Designing a minibinder against the Brevibacillus ribonuclease P protein

The binder covers a surface of the Brevibacillus ribonuclease P protein component where a helix lies beside a sheet of strands. Aromatic side chains and serines line this surface, while lysines and an arginine bring positive charge from nearby loops and another helical stretch.

Target sequence: MHRSHRLKKNEQFQEVFQRGSSAANKQFVLYTAKQEGPAAFRAGISVSKKIGNAVIRNRVKRLIREAVARLEKRIPQGLDLVIIARPGVEAMSLEAIEQSLLHVMKRAKVIKQAPVHNGRKG

The starting binder is a helical miniprotein of 76 residues: MTFLERLEQMSAEELIEKSQELIDQVEALPGGEEAAELLRYIFFNVEDALEDGDMQMARGYIVAQKVMLDEVEAAQ

Predicted complex (target, then binder):
Amino acid sequence: MHRSHRLKKNEQFQEVFQRGSSAANKQFVLYTAKQEGPAAFRAGISVSKKIGNAVIRNRVKRLIREAVARLEKRIPQGLDLVIIARPGVEAMSLEAIEQSLLHVMKRAKVIKQAPVHNGRKG
Amino acid sequence: MTFLERLEQMSAEELIEKSQELIDQVEALPGGEEAAELLRYIFFNVEDALEDGDMQMARGYIVAQKVMLDEVEAAQ
């Protein structure tokens, strides 16, 4: 995930929480809020000390950032997101994390549907 | 005064108590057990922030809990 897509902690996280809405699945709690002006989406990542030591938490954060980067073109612009990892995420592969993030983003209605296939008129 | 502004007047001990109070409140609502579990996970982030001396992040996570509680209440 490019630095331009990262939320800075403190005030920006508080604003997403205060103005936003939540969705959850087994691995994540996701908060989303619309930005006041149109800009690239931003995402913040929260990994509790309950998930593991610093090495484990940094690996989890890195995998989540990579998964968000893989989903980048499906995330609408003008959104701020906070991704809170739940216990169990530390045992997941990058591919599993990506699919779980896609799932919770769909529940939050912040992911674009798969492109319309060309079955209409090929 | 906003909920966040009230939190700004609280000590670390009061913030812990507020976070636990929100969990109890949501758990008492019809169908609130799943949300209570989610607020318990967020409580770990509150504790982490307070351990790190980051009062602003601790308050942020408590606001996250409050928003989820409000969502459950609105769904009643």

All structures here, and all judgments of how a mutation affects binding, are computed rather than measured. Each variant is made from the current lead, the best design so far, and compared with it. Mutations are always in the binder.

1. What do Leu38Ala and Phe44Asn do together in the binder's third helix? They give a predicted gain, and the variant becomes the current lead. Leu38 rests against the target's Ala24 and Arg86, whereas the smaller Ala38 only grazes target Val29 and Arg86. Position 44 stays against target Lys50, now with a polar amide in place of a ring. Less hydrophobic bulk may suit these charged surroundings, but neither mutation can be credited alone.

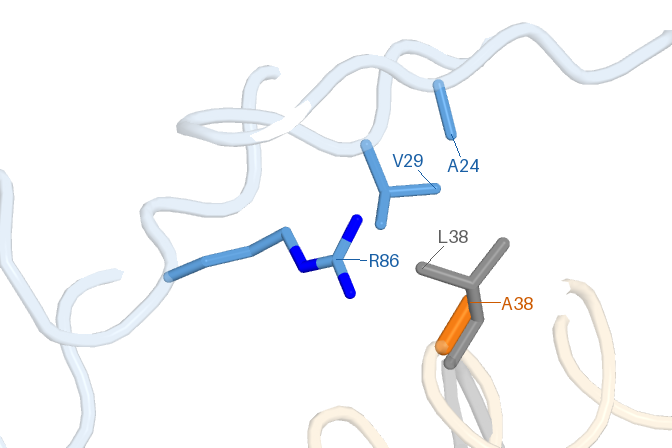
Leu38Ala is shown with target Ala24, Val29 and Arg86, with the old side chain gray, the new one orange and the target's residues blue. Each close-up shows one of several predicted models, with close polar atoms joined by dashes; a bond that most other predictions lack is treated as absent in the text.

2. How does the binder respond to Leu4Val in the first helix with Glu71Ala in the fourth? Predicted affinity is far lower, so the pair is dropped. Position 4 shifts its contact from target Gln14 to Gln18. Glu71 lies against target Ser21 and hydrogen-bonds to the backbone and side chain of Ser22, while Ala71 keeps no lasting contact. Losing those bonds is a likely cause, though Val4 may contribute.

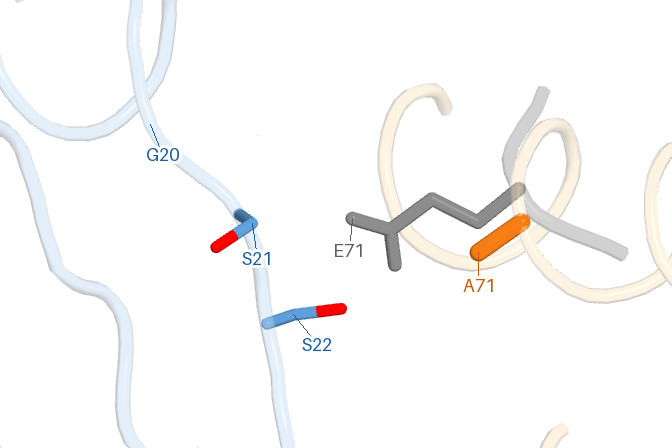
Glu71Ala is shown beside target Gly20, Ser21 and Ser22.

3. What follows from combining Asn44Glu with Val63Met? The result is a large predicted loss, and the current lead stands. Glu44 stays against target Lys50 and adds a hydrogen bond to Ser48, and binder Gln56 gains one to target Gln14. In the fourth helix, however, Met63 keeps only target Gln18, giving up valine's contact with Phe17. The new bonds may fail to repay that lost packing, although the effects of the two mutations cannot be separated.

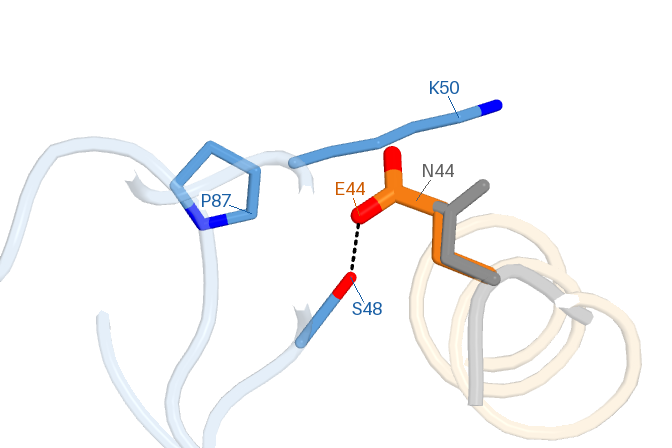
Asn44Glu appears with target Ser48, Lys50 and Pro87.

4. What about Asn44Tyr alone? It is predicted to be tolerated, without a gain, so Asn44 stays. Tyrosine leans on target Lys50 as asparagine does, while binder Met57 loses contact with target Lys9. Position 44 seems able to meet the lysine with either a small amide or a large ring.

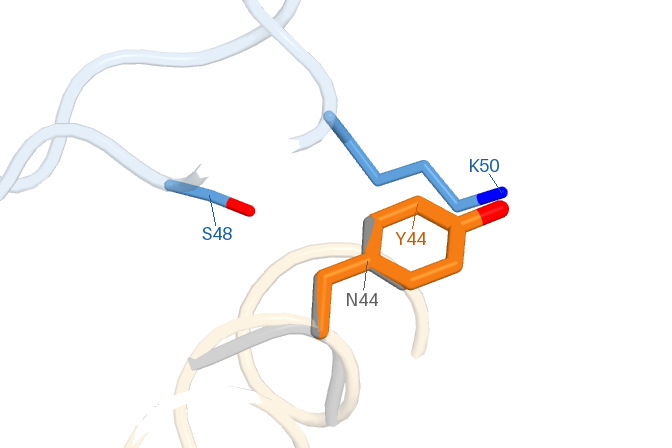
Asn44Tyr is drawn next to target Ser48 and Lys50.

5. Does Asp52Glu, which lengthens an acid in the third helix, make a difference? Predicted affinity decreases, and Asp52 is retained. Both side chains form a salt bridge with target Lys49, so the contacts do not explain the loss. One possibility is that the more flexible glutamate pays more to hold the same pairing.

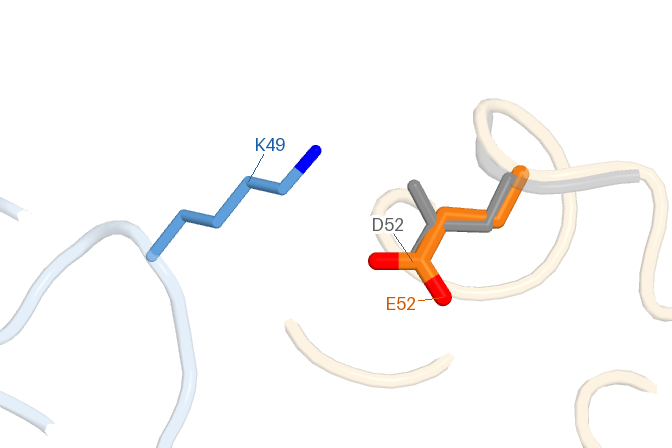
Asp52Glu is shown with target Lys49.

6. How do Leu4Ser and Ala64Phe fare together? The variant is expected to be a much weaker binder and is set aside. In the current lead, Leu4 touches target Gln14, and Ala64 in the fourth helix nestles against target Phe17 and Tyr31, its backbone hydrogen-bonded to Tyr31. The variant cannot be placed reliably on the target, so its contacts are unknown. A phenyl ring may be too large for alanine's space, but Ser4 could share the blame.

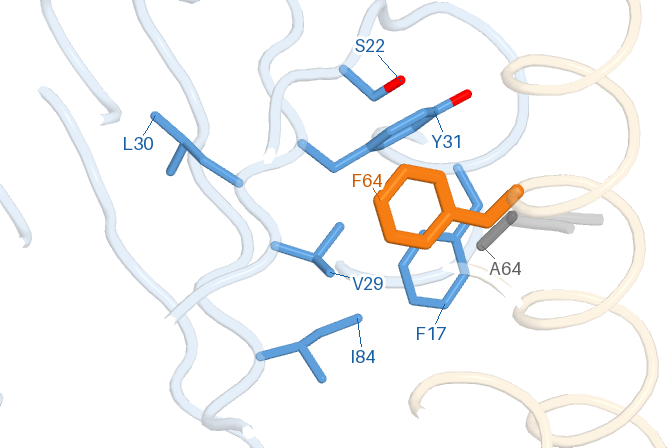
Ala64Phe is drawn among target Phe17, Ser22, Val29, Leu30, Tyr31 and Ile84.

7. What happens when Ala64Gly removes that side chain? A large predicted loss follows, and Ala64 stays. Gly64 keeps the backbone hydrogen bond to target Tyr31 but loses the packing against Phe17 and Tyr31, and binder Val67 also parts from that tyrosine. Binder Tyr41 gains contacts with target Ser48, Ile84 and the Ala85 backbone, apparently without compensating. Alanine's methyl group probably fills a small space by the aromatic rings, and glycine may also loosen the helix.

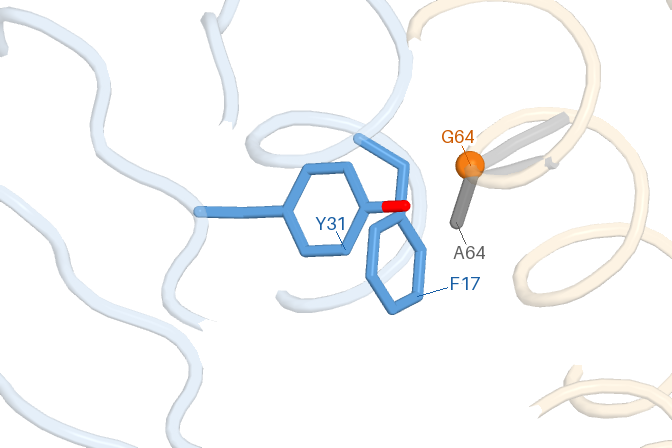
Ala64Gly appears beside target Phe17 and Tyr31.

8. What does Gly60Ser do, one turn earlier in the same helix? Predicted affinity increases, making this variant the current lead. Gly60 hardly reaches target Gln14 and Phe17, whereas Ser60 sits against both and hydrogen-bonds to Gln14. Serine appears to fill unused space while offering its hydroxyl to a suitable polar partner.

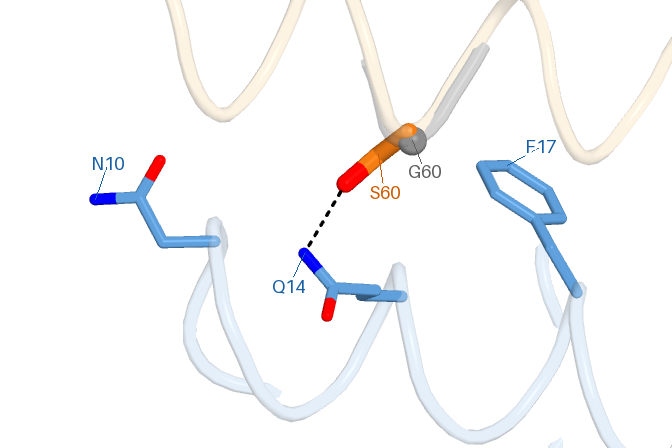
Gly60Ser is shown with target Asn10, Gln14 and Phe17.

9. How does Asn44Tyr behave now that Ser60 is present? Predicted affinity is again about the same, and the mutation is not kept. Position 44 still meets target Lys50. Elsewhere, binder Ile42 loses contact with target Ile84, and binder Glu47 loses its salt bridge to target Lys50. The ring seems to bring no net benefit in either background.

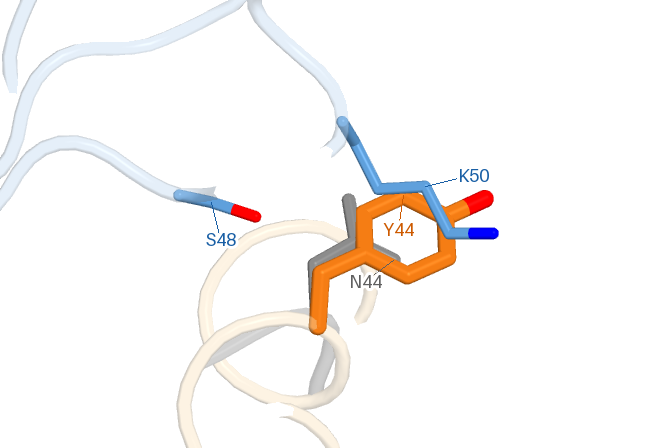
Asn44Tyr is pictured with target Ser48 and Lys50.

10. What is the effect of placing an acid in the fourth helix with Ala64Glu? It is predicted to be severely damaging, and the current lead is unchanged. No dependable bound arrangement emerges to compare with alanine's fit against target Phe17 and Tyr31. Glutamate would probably crowd those rings and bury a charge. Together with the glycine and phenylalanine variants, this suggests a site sized for a methyl group.

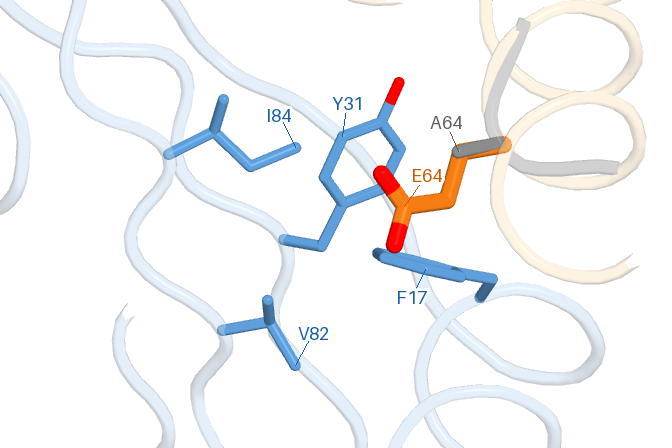
Ala64Glu is laid onto the earlier design's pose, with target Phe17, Tyr31, Val82 and Ile84.

11. What comes of trading a branched hydrocarbon for a hydroxyl in Val63Ser? Predicted affinity is lower, so Val63 remains. Ser63 makes a hydrogen bond to target Gln14 but gives up valine's contacts with target Phe17 and Gln18. The variant containing Met63 also loses Phe17, which suggests that nonpolar contact with this ring is worth more here than an added polar bond.

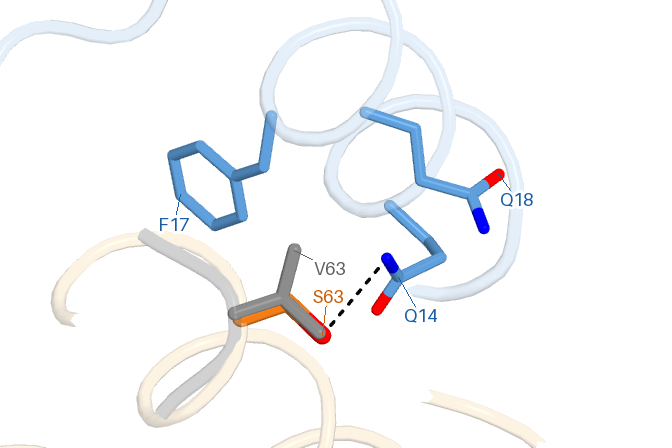
Val63Ser is drawn with target Gln14, Phe17 and Gln18.

12. Does Gln56Gly, earlier in the fourth helix, change the picture? Predicted affinity holds roughly steady, and the current lead keeps Gln56. Glutamine rests against target Asn10, while glycine only brushes Asn10 and Gln14. The salt bridge from binder Glu47 to target Lys50 also disappears. Neither interaction seems to carry much of the interface.

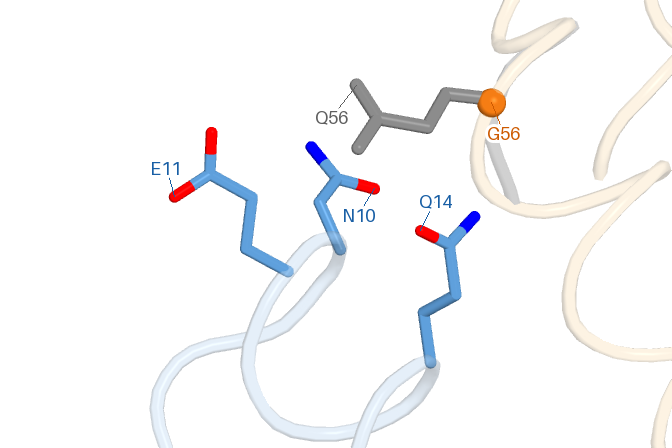
Gln56Gly appears near target Asn10, Glu11 and Gln14.

13. How does Glu71Asn, a switch to a shorter, neutral side chain, turn out? Predicted affinity decreases sharply, and Glu71 is retained. Asn71 scarcely reaches target Ser21 and Ser22, and glutamate's hydrogen bonds to the Ser22 backbone and side chain are gone. This single mutation shows the importance of a position that was earlier changed only alongside Leu4Val. Polarity alone seems insufficient without glutamate's reach, its carboxylate, or both.

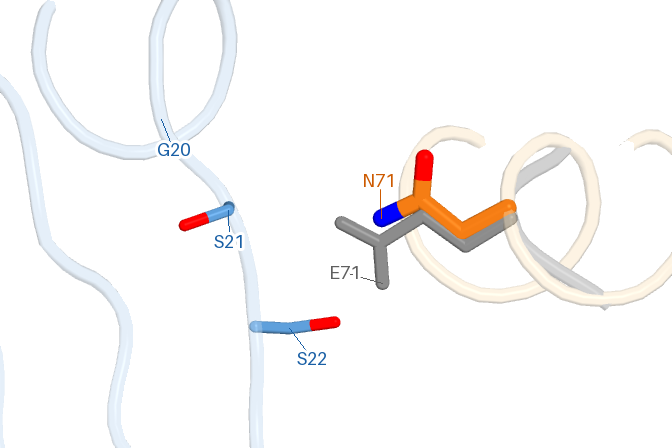
Glu71Asn is shown next to target Gly20, Ser21 and Ser22.

14. What does Tyr61Gly do in the fourth helix? It produces a large predicted loss and is discarded. Tyr61 lies against target Phe17 and Ser46 and hydrogen-bonds to that serine. With glycine, the binder's position on the target becomes too uncertain to describe. Removing the ring plausibly leaves a cavity in the interface, and added backbone flexibility could compound the damage.

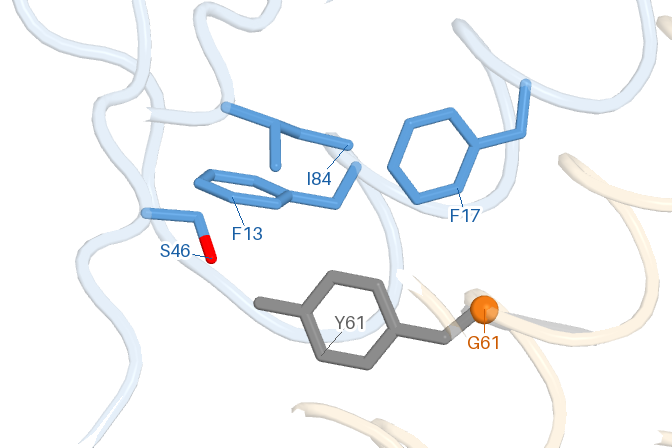
Tyr61Gly is laid onto the earlier design's pose, with target Phe13, Phe17, Ser46 and Ile84.

15. What happens when Tyr41Asp replaces a ring with an acid in the third helix? The mutation is predicted to be advantageous and joins the current lead. Asp41 preserves tyrosine's contacts with target Arg86 and Pro87 and adds a salt bridge to Arg86. The gain probably comes from matching the positive charge on this loop while staying close against it.

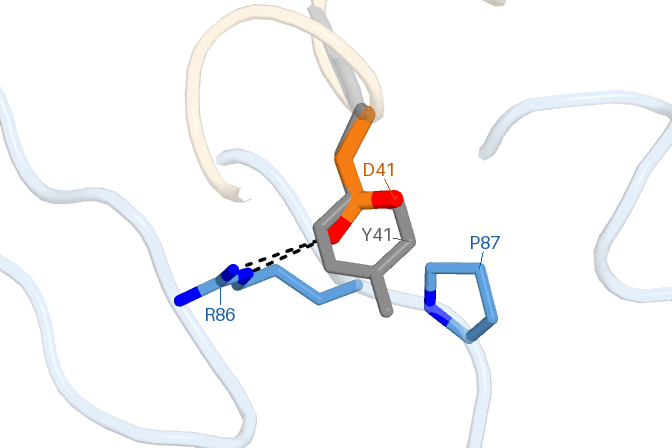
Tyr41Asp is drawn beside target Arg86 and Pro87.

16. Does shortening a nearby acid with Glu37Asp matter? Predicted affinity is essentially unchanged, so Glu37 stays. Either side chain makes only glancing contact with target Arg86. Position 37 seems too peripheral for the length of its acid to count.

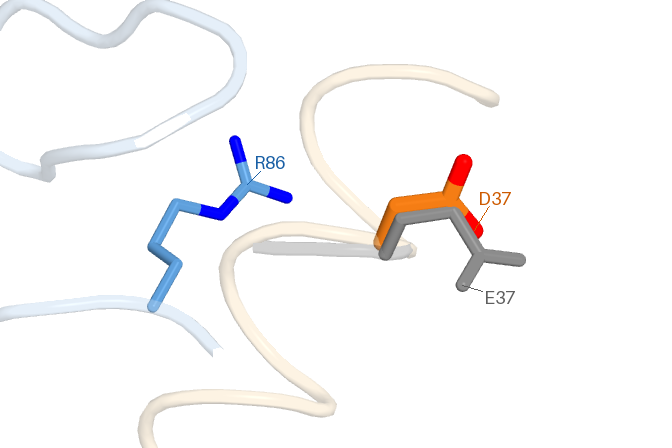
Glu37Asp appears with target Arg86.

17. What is the result of removing just a hydroxyl with Tyr61Phe? The mutation is predicted to be tolerated, with no clear gain, and Tyr61 remains. Phe61 loses the hydrogen bond to target Ser46 but still sits against Phe17 and Ser46, and it also meets target Ile84. Set beside Tyr61Gly, this points to the ring as the important part, with the hydroxyl either dispensable or offset by the new packing.

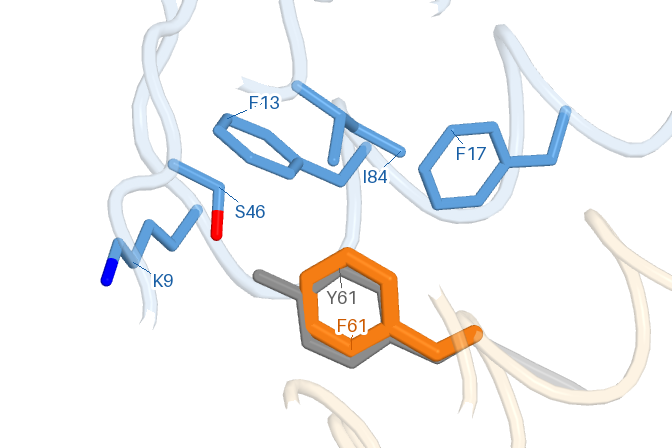
Tyr61Phe is shown among target Lys9, Phe13, Phe17, Ser46 and Ile84.

18. How does the pairing of Glu37Trp and Gln56Ser fare? It leaves predicted affinity about level, and neither mutation is adopted. Despite its size, Trp37 only skims target Arg86, as glutamate does. Gln56 in this lead has just faint contact with target Asn10, Glu11 and Gln14, and Ser56 with Gln14 alone. This agrees with the earlier single mutations in suggesting that both positions lie at the permissive rim of the interface.

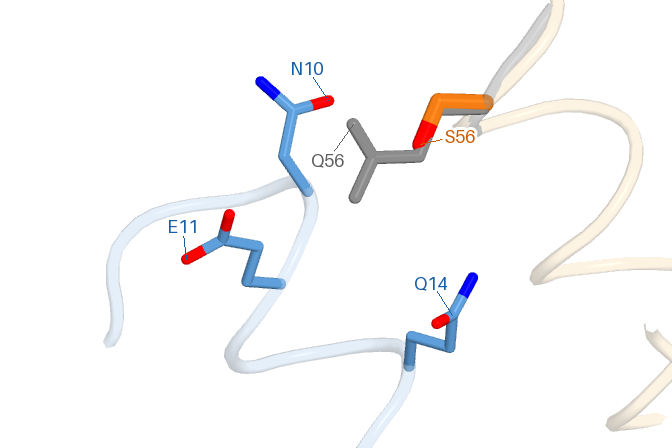
Gln56Ser is drawn near target Asn10, Glu11 and Gln14.

The best design overall comes from variant 15 and carries Leu38Ala, Tyr41Asp, Phe44Asn and Gly60Ser. It is expected to be a much stronger binder than the starting design, and its interface is modelled with confidence.

Final sequence: MTFLERLEQMSAEELIEKSQELIDQVEALPGGEEAAEALRDIFNNVEDALEDGDMQMARSYIVAQKVMLDEVEAAQ

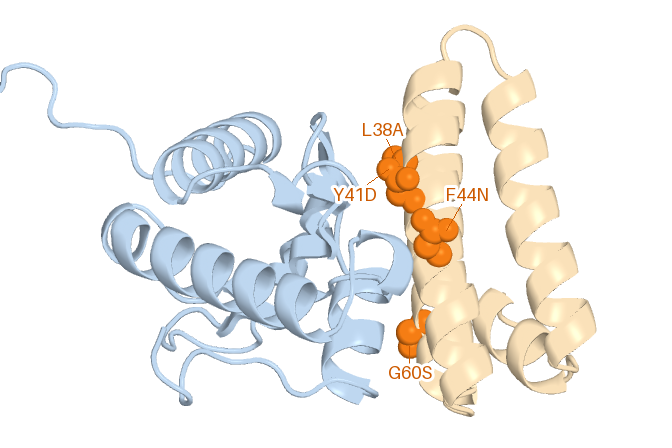
The whole final complex is shown with the target pale blue, the binder pale orange and the side chains that differ from the start as orange spheres.

Against this target, the predictions favor a fourth helix that fits closely around target Phe17 and Tyr31. On the binder, that means an aromatic ring at 61, valine at 63 and alanine at 64, with serine at 60 bonding to target Gln14 and glutamate at 71 reaching target Ser22.

Along the third helix, they favor short acids facing positive charges: Asp41 for target Arg86 and Asp52 for target Lys49. Binder Asn45, Asp48 and Glu51 add modelled polar links to target Ser46, Ser48 and Lys49, and binder Ile42, Met57 and Val67 add packing, though none of these is tested by mutation. Ala38 and Asn44 are supported as a pair, with tyrosine also acceptable at 44, and positions 37 and 56 allow varied side chains.

The predictions argue against bulk, charge or glycine at 64, removing the ring at 61, short neutral residues at 71 and a longer acid at 52. They also disfavor giving up packing against target Phe17 in exchange for a hydrogen bond.